User: The target is acyl carrier protein from Mycobacteriaceae.

Target sequence: MDETQSNSNLPEGTQPAGAPAPRPDLTVAEMREWLRKAVATATSQSPDAIDETTPLIELGLSSRDAVAMASDIEDLTGVTLTATVLFRHPTIESLATVIIEGEPEPPSTDDEDWSRTAT

Starting minibinder: SKNELSKEILKRMIIDFALDFLEEYGGGASEVVAEILELLSSSDDDEESLDRAFQILKSLYRKIRKN

Structure prediction before any mutation:
């Protein structure tokens, strides 16, 4: 027989159905500040001493603190941090951008500028 | 290659955490730590193994933090 006759409405399904809360209204600048402060606390340094352009895993974090930060970021934003993401976006500046805005468009395409290298 | 340098640093960080955790927690953590060390003891240093080991560490930290 047909399966098309029922119109049971489930209005509760329009609410978030037990999914984790979406990330808060964080900006890239706020995420960068969060990361800078977290690294400073974990390394017992001033936030001003933290170089946003140095890879995170080179900033002197203990392994426990690095794992803690990754877990806290996931709780705060819902974004899963993997080793691959850290390899591609290893600095506070780049990681904050990826967490908030998603993967950026590649900056260069060899196909587009092939003619300049053809001499 | 800069990817190889970053992988080496991350691998050492994961191993250091696993060994610290084993010393602090002992037998309750030994299966988790052995899995991490096995993932990382292959000579491949591939990103999948590093990703998996890192996820295991994060899961372990979350359990500890809840206590």
């Amino acid at each position: 027989m047909d399966e098309t006759q029922s119109n049971s409405n489930l209005p509760e399904g329009t609410q978030p159905a037990g999914a984790p809360a979406p990330r808060p209204d964080l900006t890239v600048a706020e995420m960068r500040e969060w990361l800078r402060k977290a690294v400073a606390t974990a390394t017992s340094q001033s936030p001003d001493a933290i170089d946003e352009t140095t890879p995170l895993i080179e900033l002197g974090l203990s392994s426990r603190d690095a794992v803690a930060m990754a877990s806290d970021i996931e709780d705060l934003t819902g974004v899963t941090l993997t080793a691959t993401v850290l390899f591609r976006h290893p600095t506070i500046e780049s990681l904050a951008t990826v967490i908030i805005e998603g993967e950026p468009e590649p900056p260069s395409t060899d196909d587009e500028d092939w003619s300049r290298t053809a001499t | 290659s800069k990817n190889e340098l970053s992988k080496e640093i991350l691998k050492r960080m994961i191993i250091d955490f696993a060994l610290d955790f084993l010393e602090e927690y002992g037998g309750g953590a030994s299966e988790v730590v052995a899995e991490i060390l096995e993932l990382l003891s292959s000579s491949d240093d591939d990103e999948e193994s590093l990703d998996r080991a890192f996820q295991i560490l994060k899961s372990l930290y979350r359990k500890i933090r809840k206590n």

All structures and binding effects here come from computation rather than experiment.

What does the binder mutation pair Met13Phe/Asp51Asn do?

Expert: This candidate ranks about level with the starting design, which remains the baseline. Like methionine, Phe13 in the binder's first helix rests against target Ile57, Ser63 and Ala66. In the third helix, Asn51 keeps the aspartate's hydrogen bonds to target Ala83 and Thr84, suggesting that they need no charge.

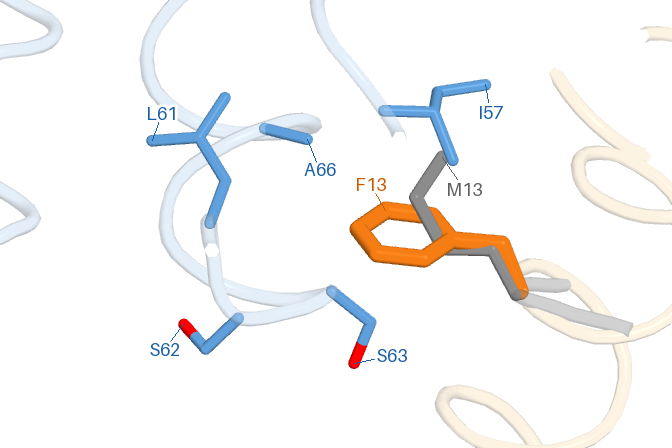
Met13Phe is overlaid near target Ile57, Ser63 and Ala66, with the old side chain gray, the new one orange and target residues blue. Only one of the repeated predictions is pictured each time, with dashes for its possible hydrogen bonds; only those that persist from model to model count as bonds in the text.

User: What about Ser6Phe/Arg62Lys?

Expert: The ranking hardly moves, so neither is kept. Binder Ser6 touches target Phe87, while the larger Phe6 also reaches Ile57, Leu86 and Pro90. Lys62 retains arginine's salt bridge to target Asp75 and adds Glu74 and Ser71 as partners. These added contacts bring no evident benefit.

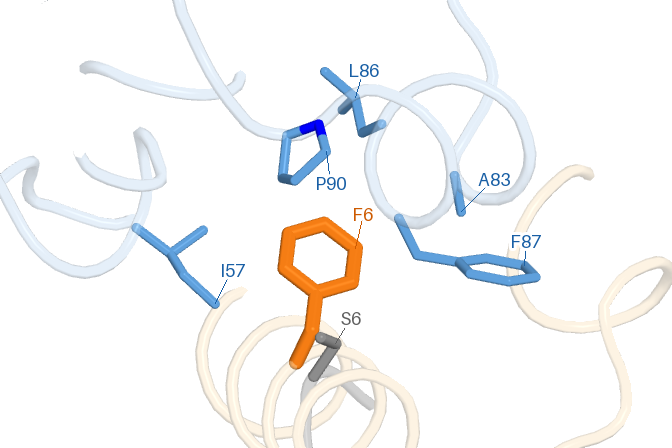
Ser6Phe is shown with target Ile57, Leu86, Phe87 and Pro90.

User: And Lys7Tyr/Glu47Thr/Lys58Trp?

Expert: It is a predicted loss, with no reliable placement on the target. In the baseline, Lys7 leans on target Phe87, Glu47 grazes Thr84 and Phe87, and Lys58 pairs with target Glu74 while hydrogen-bonding to the Leu81 backbone. Tryptophan cannot form that salt bridge, which may contribute.

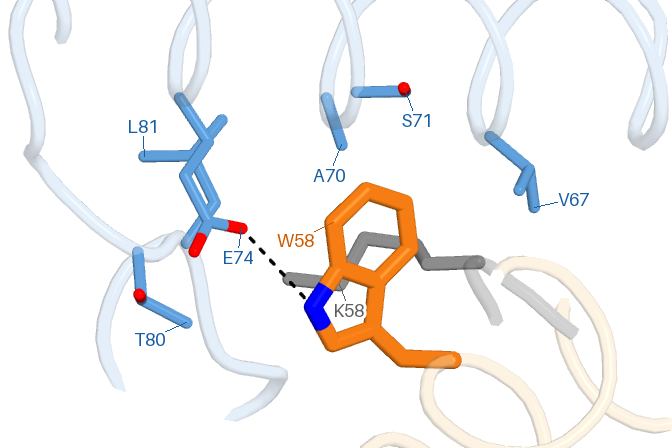
Lys58Trp appears beside target Ala70, Glu74 and Leu81.

User: How does Asn3Ile/Glu47Tyr/Gln55Pro fare?

Expert: It ranks lower, and its binding mode is uncertain. The original residues only skim the target, around Thr82, Thr84 and Phe87, so their contacts explain little. Pro55 may disrupt the third helix, since proline lacks a backbone hydrogen-bond donor.

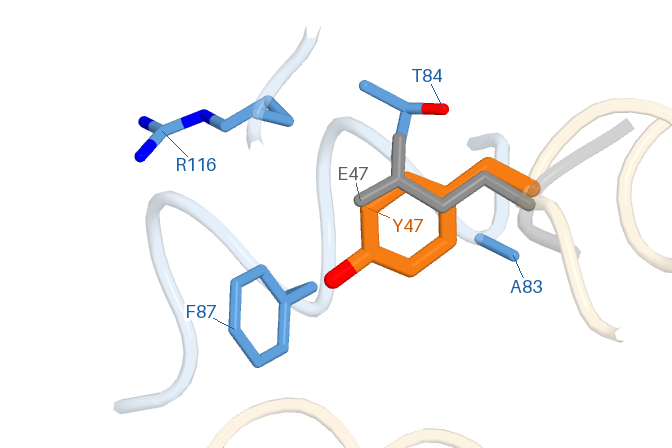
Glu47Tyr is drawn with target Ala83, Thr84 and Phe87.

User: What happens with Lys7Leu/Lys58Pro?

Expert: This candidate ranks below the baseline and has no dependable pose. It replaces the lysines contacting target Phe87 and Glu74. Losing the salt bridge and putting proline in a helix are both plausible causes.

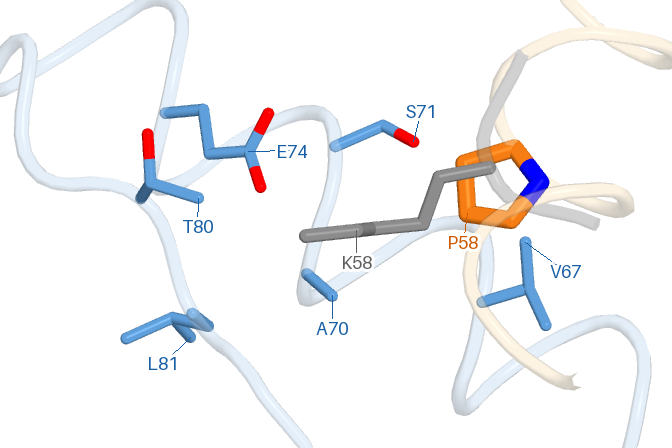
Lys58Pro is superimposed on the baseline pose near target Ala70, Glu74 and Leu81.

User: And Asp51Pro/Leu57Tyr?

Expert: The prediction is a loss, with the new contacts unresolved. Proline cannot reproduce Asp51's hydrogen bonds to target Ala83 and Thr84, and tyrosine may be too bulky where Leu57 meets target Val67.

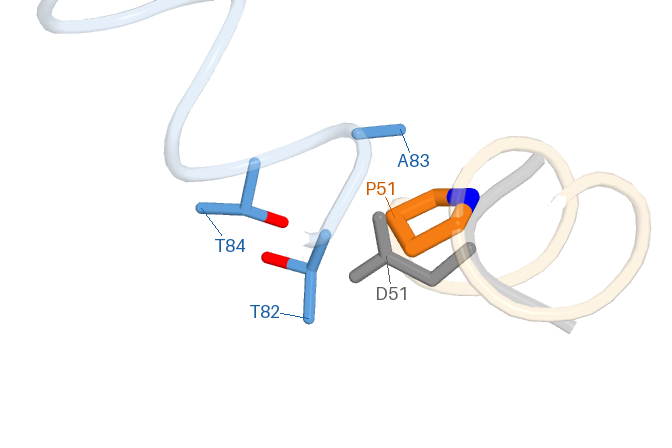
Asp51Pro is laid onto the baseline pose beside target Thr82, Ala83 and Thr84.

User: What does Met13Tyr/Glu47Phe do?

Expert: It roughly ties, leaving the baseline unchanged. Tyr13 keeps target Ile57 and Ser63 but trades Ala66 for Ser62. Phe47 settles against target Thr84, which glutamate only brushes. Elsewhere, binder Arg62 gains a hydrogen bond to target Ser71 and Lys7 leaves target Phe87, so the changes may cancel.

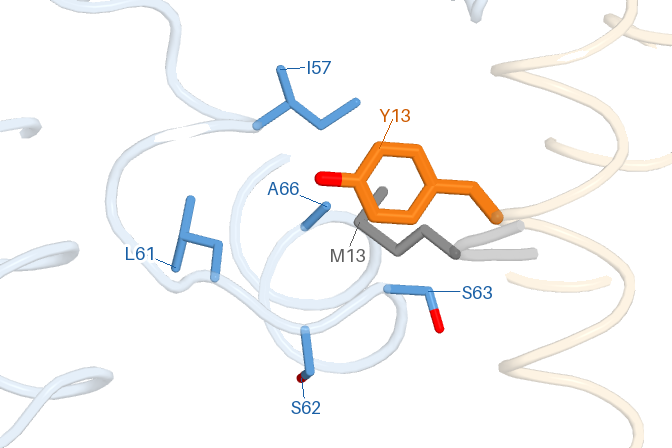
Met13Tyr is shown among target Ile57, Ser62, Ser63 and Ala66.

User: How about Lys7Leu/Leu10Glu/Leu57Gly?

Expert: It ranks lower and cannot be placed with confidence. The original residues touch target Phe87, Ala83 and Val67, respectively. Glutamate brings charge to a nonpolar patch, while glycine removes a side chain and tends to loosen helices. Either could matter.

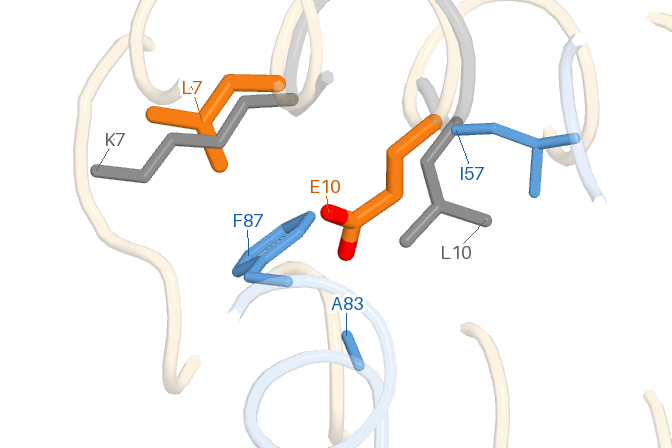
Leu10Glu and Lys7Leu are overlaid on the baseline pose near target Ile57, Ala83 and Phe87.

User: And Tyr61Trp/Arg65Tyr?

Expert: There is no appreciable change in rank, so the starting design stays. Trp61 retains target Val67 and Ala68 and exchanges Ser71 for Arg64. Tyr65 gives up arginine's salt bridges to target Asp72 and Asp75. New contacts from binder Lys58 and Arg62 to target Ser71 may compensate.

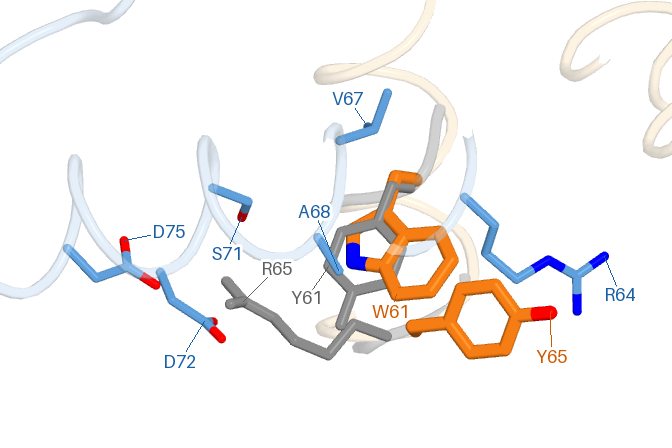
Tyr61Trp and Arg65Tyr appear with target Arg64, Val67, Ala68, Asp72 and Asp75.

User: What comes of Leu50Phe/Gln55Met/Arg62His?

Expert: A predicted loss, without a trustworthy pose. Binder Leu50 and Gln55 scarcely reach the target, whereas Arg62 pairs with target Asp75. Shorter, mostly neutral histidine probably replaces it poorly, though its effect is not isolated.

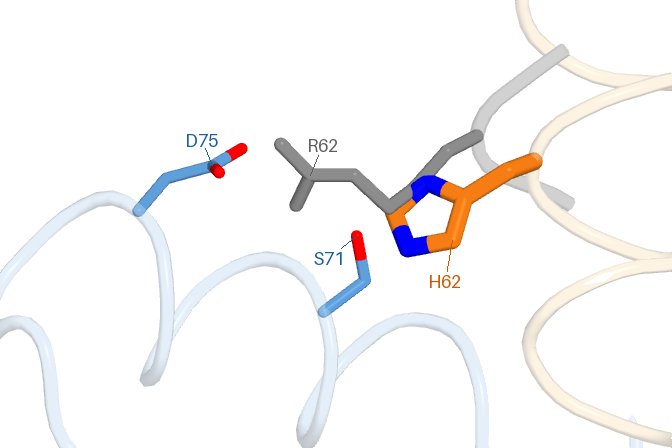
Arg62His is drawn beside target Ser71 and Asp75.

User: How does Leu57Val/Tyr61His fare?

Expert: It ranks far higher and becomes the baseline. Both smaller side chains still meet target Val67, and His61 keeps Ala68 while releasing Ser71. Binder Glu47 replaces Asp51 in hydrogen-bonding to the target's Thr84 side chain, and Phe17 loses its backbone hydrogen bond to target Ser63. Less bulk may let the helices fit together better, but the contacts do not explain so large a gain or show which mutation matters.

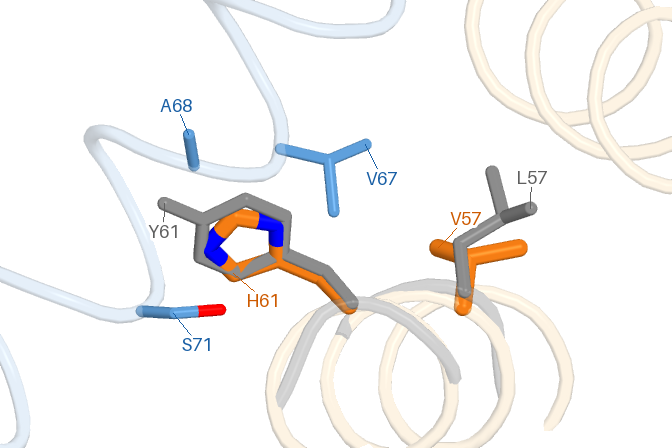
Leu57Val and Tyr61His are shown with target Val67, Ala68 and Ser71.

User: What about Leu10His/Phe17Lys?

Expert: That is a large predicted loss, and the pose becomes uncertain. In the new baseline, Leu10 lies against target Ala83 and Phe87, and Phe17 covers target Ser63, Arg64 and Val67. Polar replacements probably weaken this packing, and Arg64 may repel the lysine.

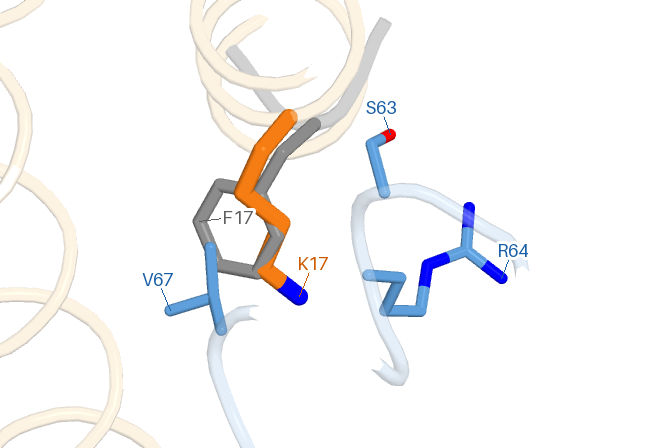
Phe17Lys appears near target Ser63, Arg64 and Val67.

User: And Leu10Ile/Phe17Trp?

Expert: This candidate ranks higher, and both mutations carry forward. Ile10 adds target Leu86 to leucine's contacts. Trp17 covers the same residues as phenylalanine and recovers the backbone hydrogen bond to target Ser63. Binder Asp51 takes back the Thr84 bond from Glu47, while Phe54 gains target Ala83 and Lys58 loses target Ala70. Fuller hydrophobic packing may explain the pair's gain.

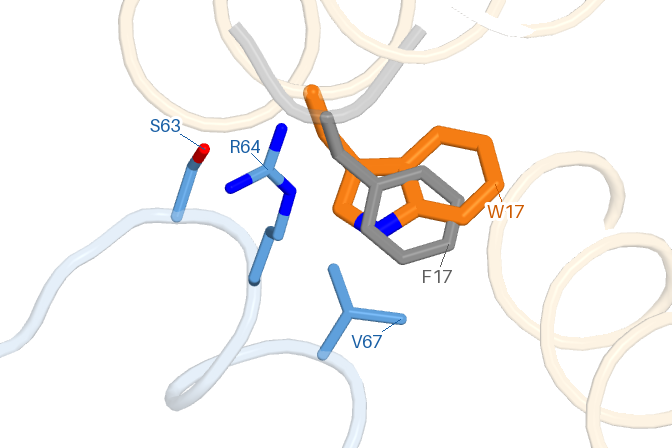
Phe17Trp is drawn with target Ser63, Arg64 and Val67.

User: What does Met13Phe/Ser42Glu do?

Expert: It ranks lower and is dropped. Phe13 adds target Ile57, Leu61 and Ser62 to methionine's Ser63 and Ala66, but binder Leu50 loses target Phe87. Binder loop position 42 has no lasting contact either way. Met13Phe also appears in an earlier neutral pair, so the cause could be Glu42 or the altered surroundings.

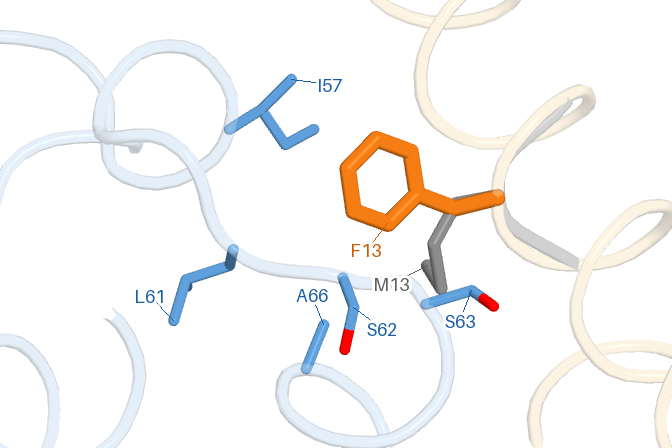
Met13Phe is overlaid beside target Ile57, Leu61, Ser62, Ser63 and Ala66.

User: How about Glu23Arg/Asp51Asn/Lys66Ala?

Expert: It is a predicted gain and becomes the baseline. Asn51 preserves the hydrogen bonds to target Ala83 and Thr84 but loses contact with Thr82, and binder Glu47 bonds to Thr84 again. Binder positions 23 and 66 make no consistent contact before or after. A less negative binder may suit this acidic target, but no single mutation can be credited.

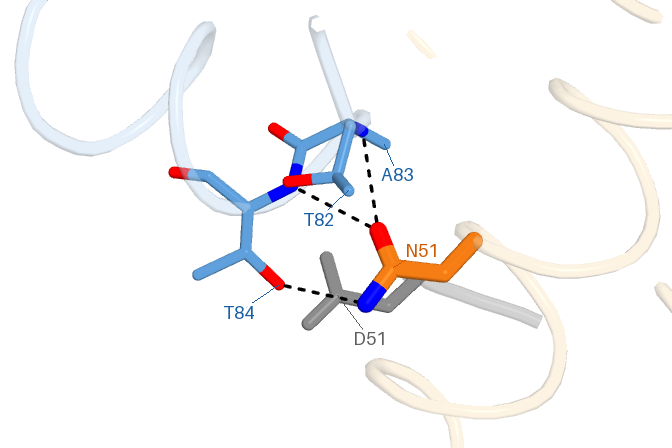
Asp51Asn is shown with target Thr82, Ala83 and Thr84.

User: And Leu5Met/His61Leu?

Expert: It ranks far lower, so the baseline stands. Binder position 5 has no stable contact with either side chain, and Leu61 touches target Val67 and Ala68 as histidine does. Although binder Gln55 gains a hydrogen bond to the target's Leu81 backbone, Glu47 loses its bond to target Thr84 and Arg62 lets go of target Ser71. A shift in seating may be responsible, though neither mutation is tested alone.

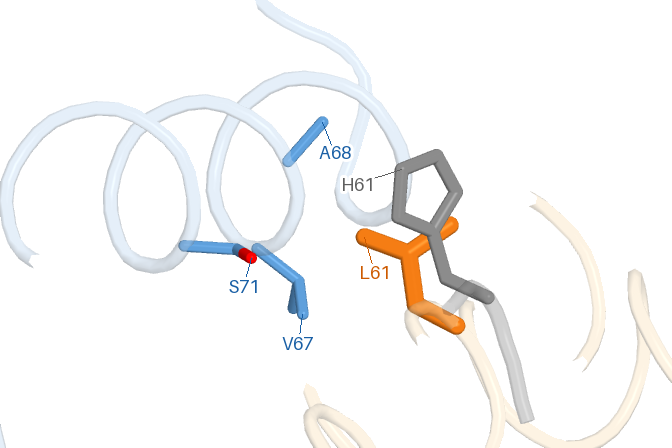
His61Leu appears beside target Val67, Ala68 and Ser71.

User: Which design is best overall?

Expert: The candidate carrying Leu10Ile/Phe17Trp/Glu23Arg/Asp51Asn/Leu57Val/Tyr61His/Lys66Ala, which ranks far above the start and has a confidently predicted interface.

Final sequence: SKNELSKEIIKRMIIDWALDFLREYGGGASEVVAEILELLSSSDDDEESLNRAFQIVKSLHRKIRAN

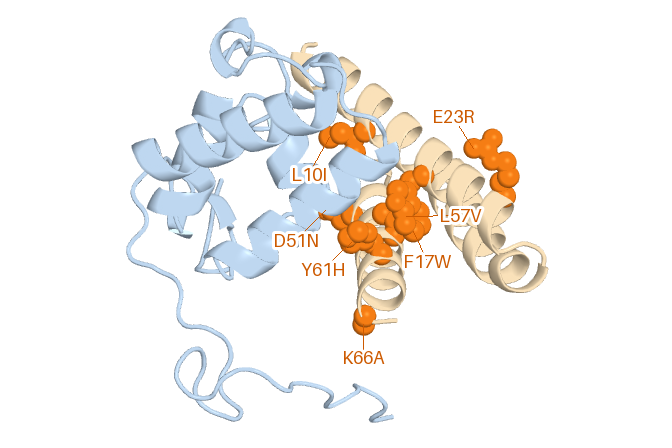
The final complex shows the target in pale blue and the binder in pale orange, with mutated side chains as orange spheres.

User: What does this target want from a binder?

Expert: The predictions favor two helices with a hydrophobic face and polar anchors. On the binder's first helix, that means aliphatic Ile10 against target Leu86 and Phe87, flexible Met13 against Ile57 and Ala66, and aromatic Trp17 over Ser63 and Val67. On the third, Phe54 covers target Ala70 and Leu86, while the compact Val57 and His61 pair suits the surface around Val67.

Favored polar contacts include hydrogen bonds from binder Glu47 and Asn51 around target Thr84. Positive side chains at binder positions 58, 62 and 65 face the target's Asp72, Glu74 and Asp75, although Arg65 appears replaceable.

Judging from combined mutations, the predictions disfavor proline or glycine in the third helix, polar replacements at 10 and 17, loss of charge at 58 or 62, and leucine at 61. Extra aromatic bulk at 6 or 13 brings no predicted gain, even where it touches more of the target.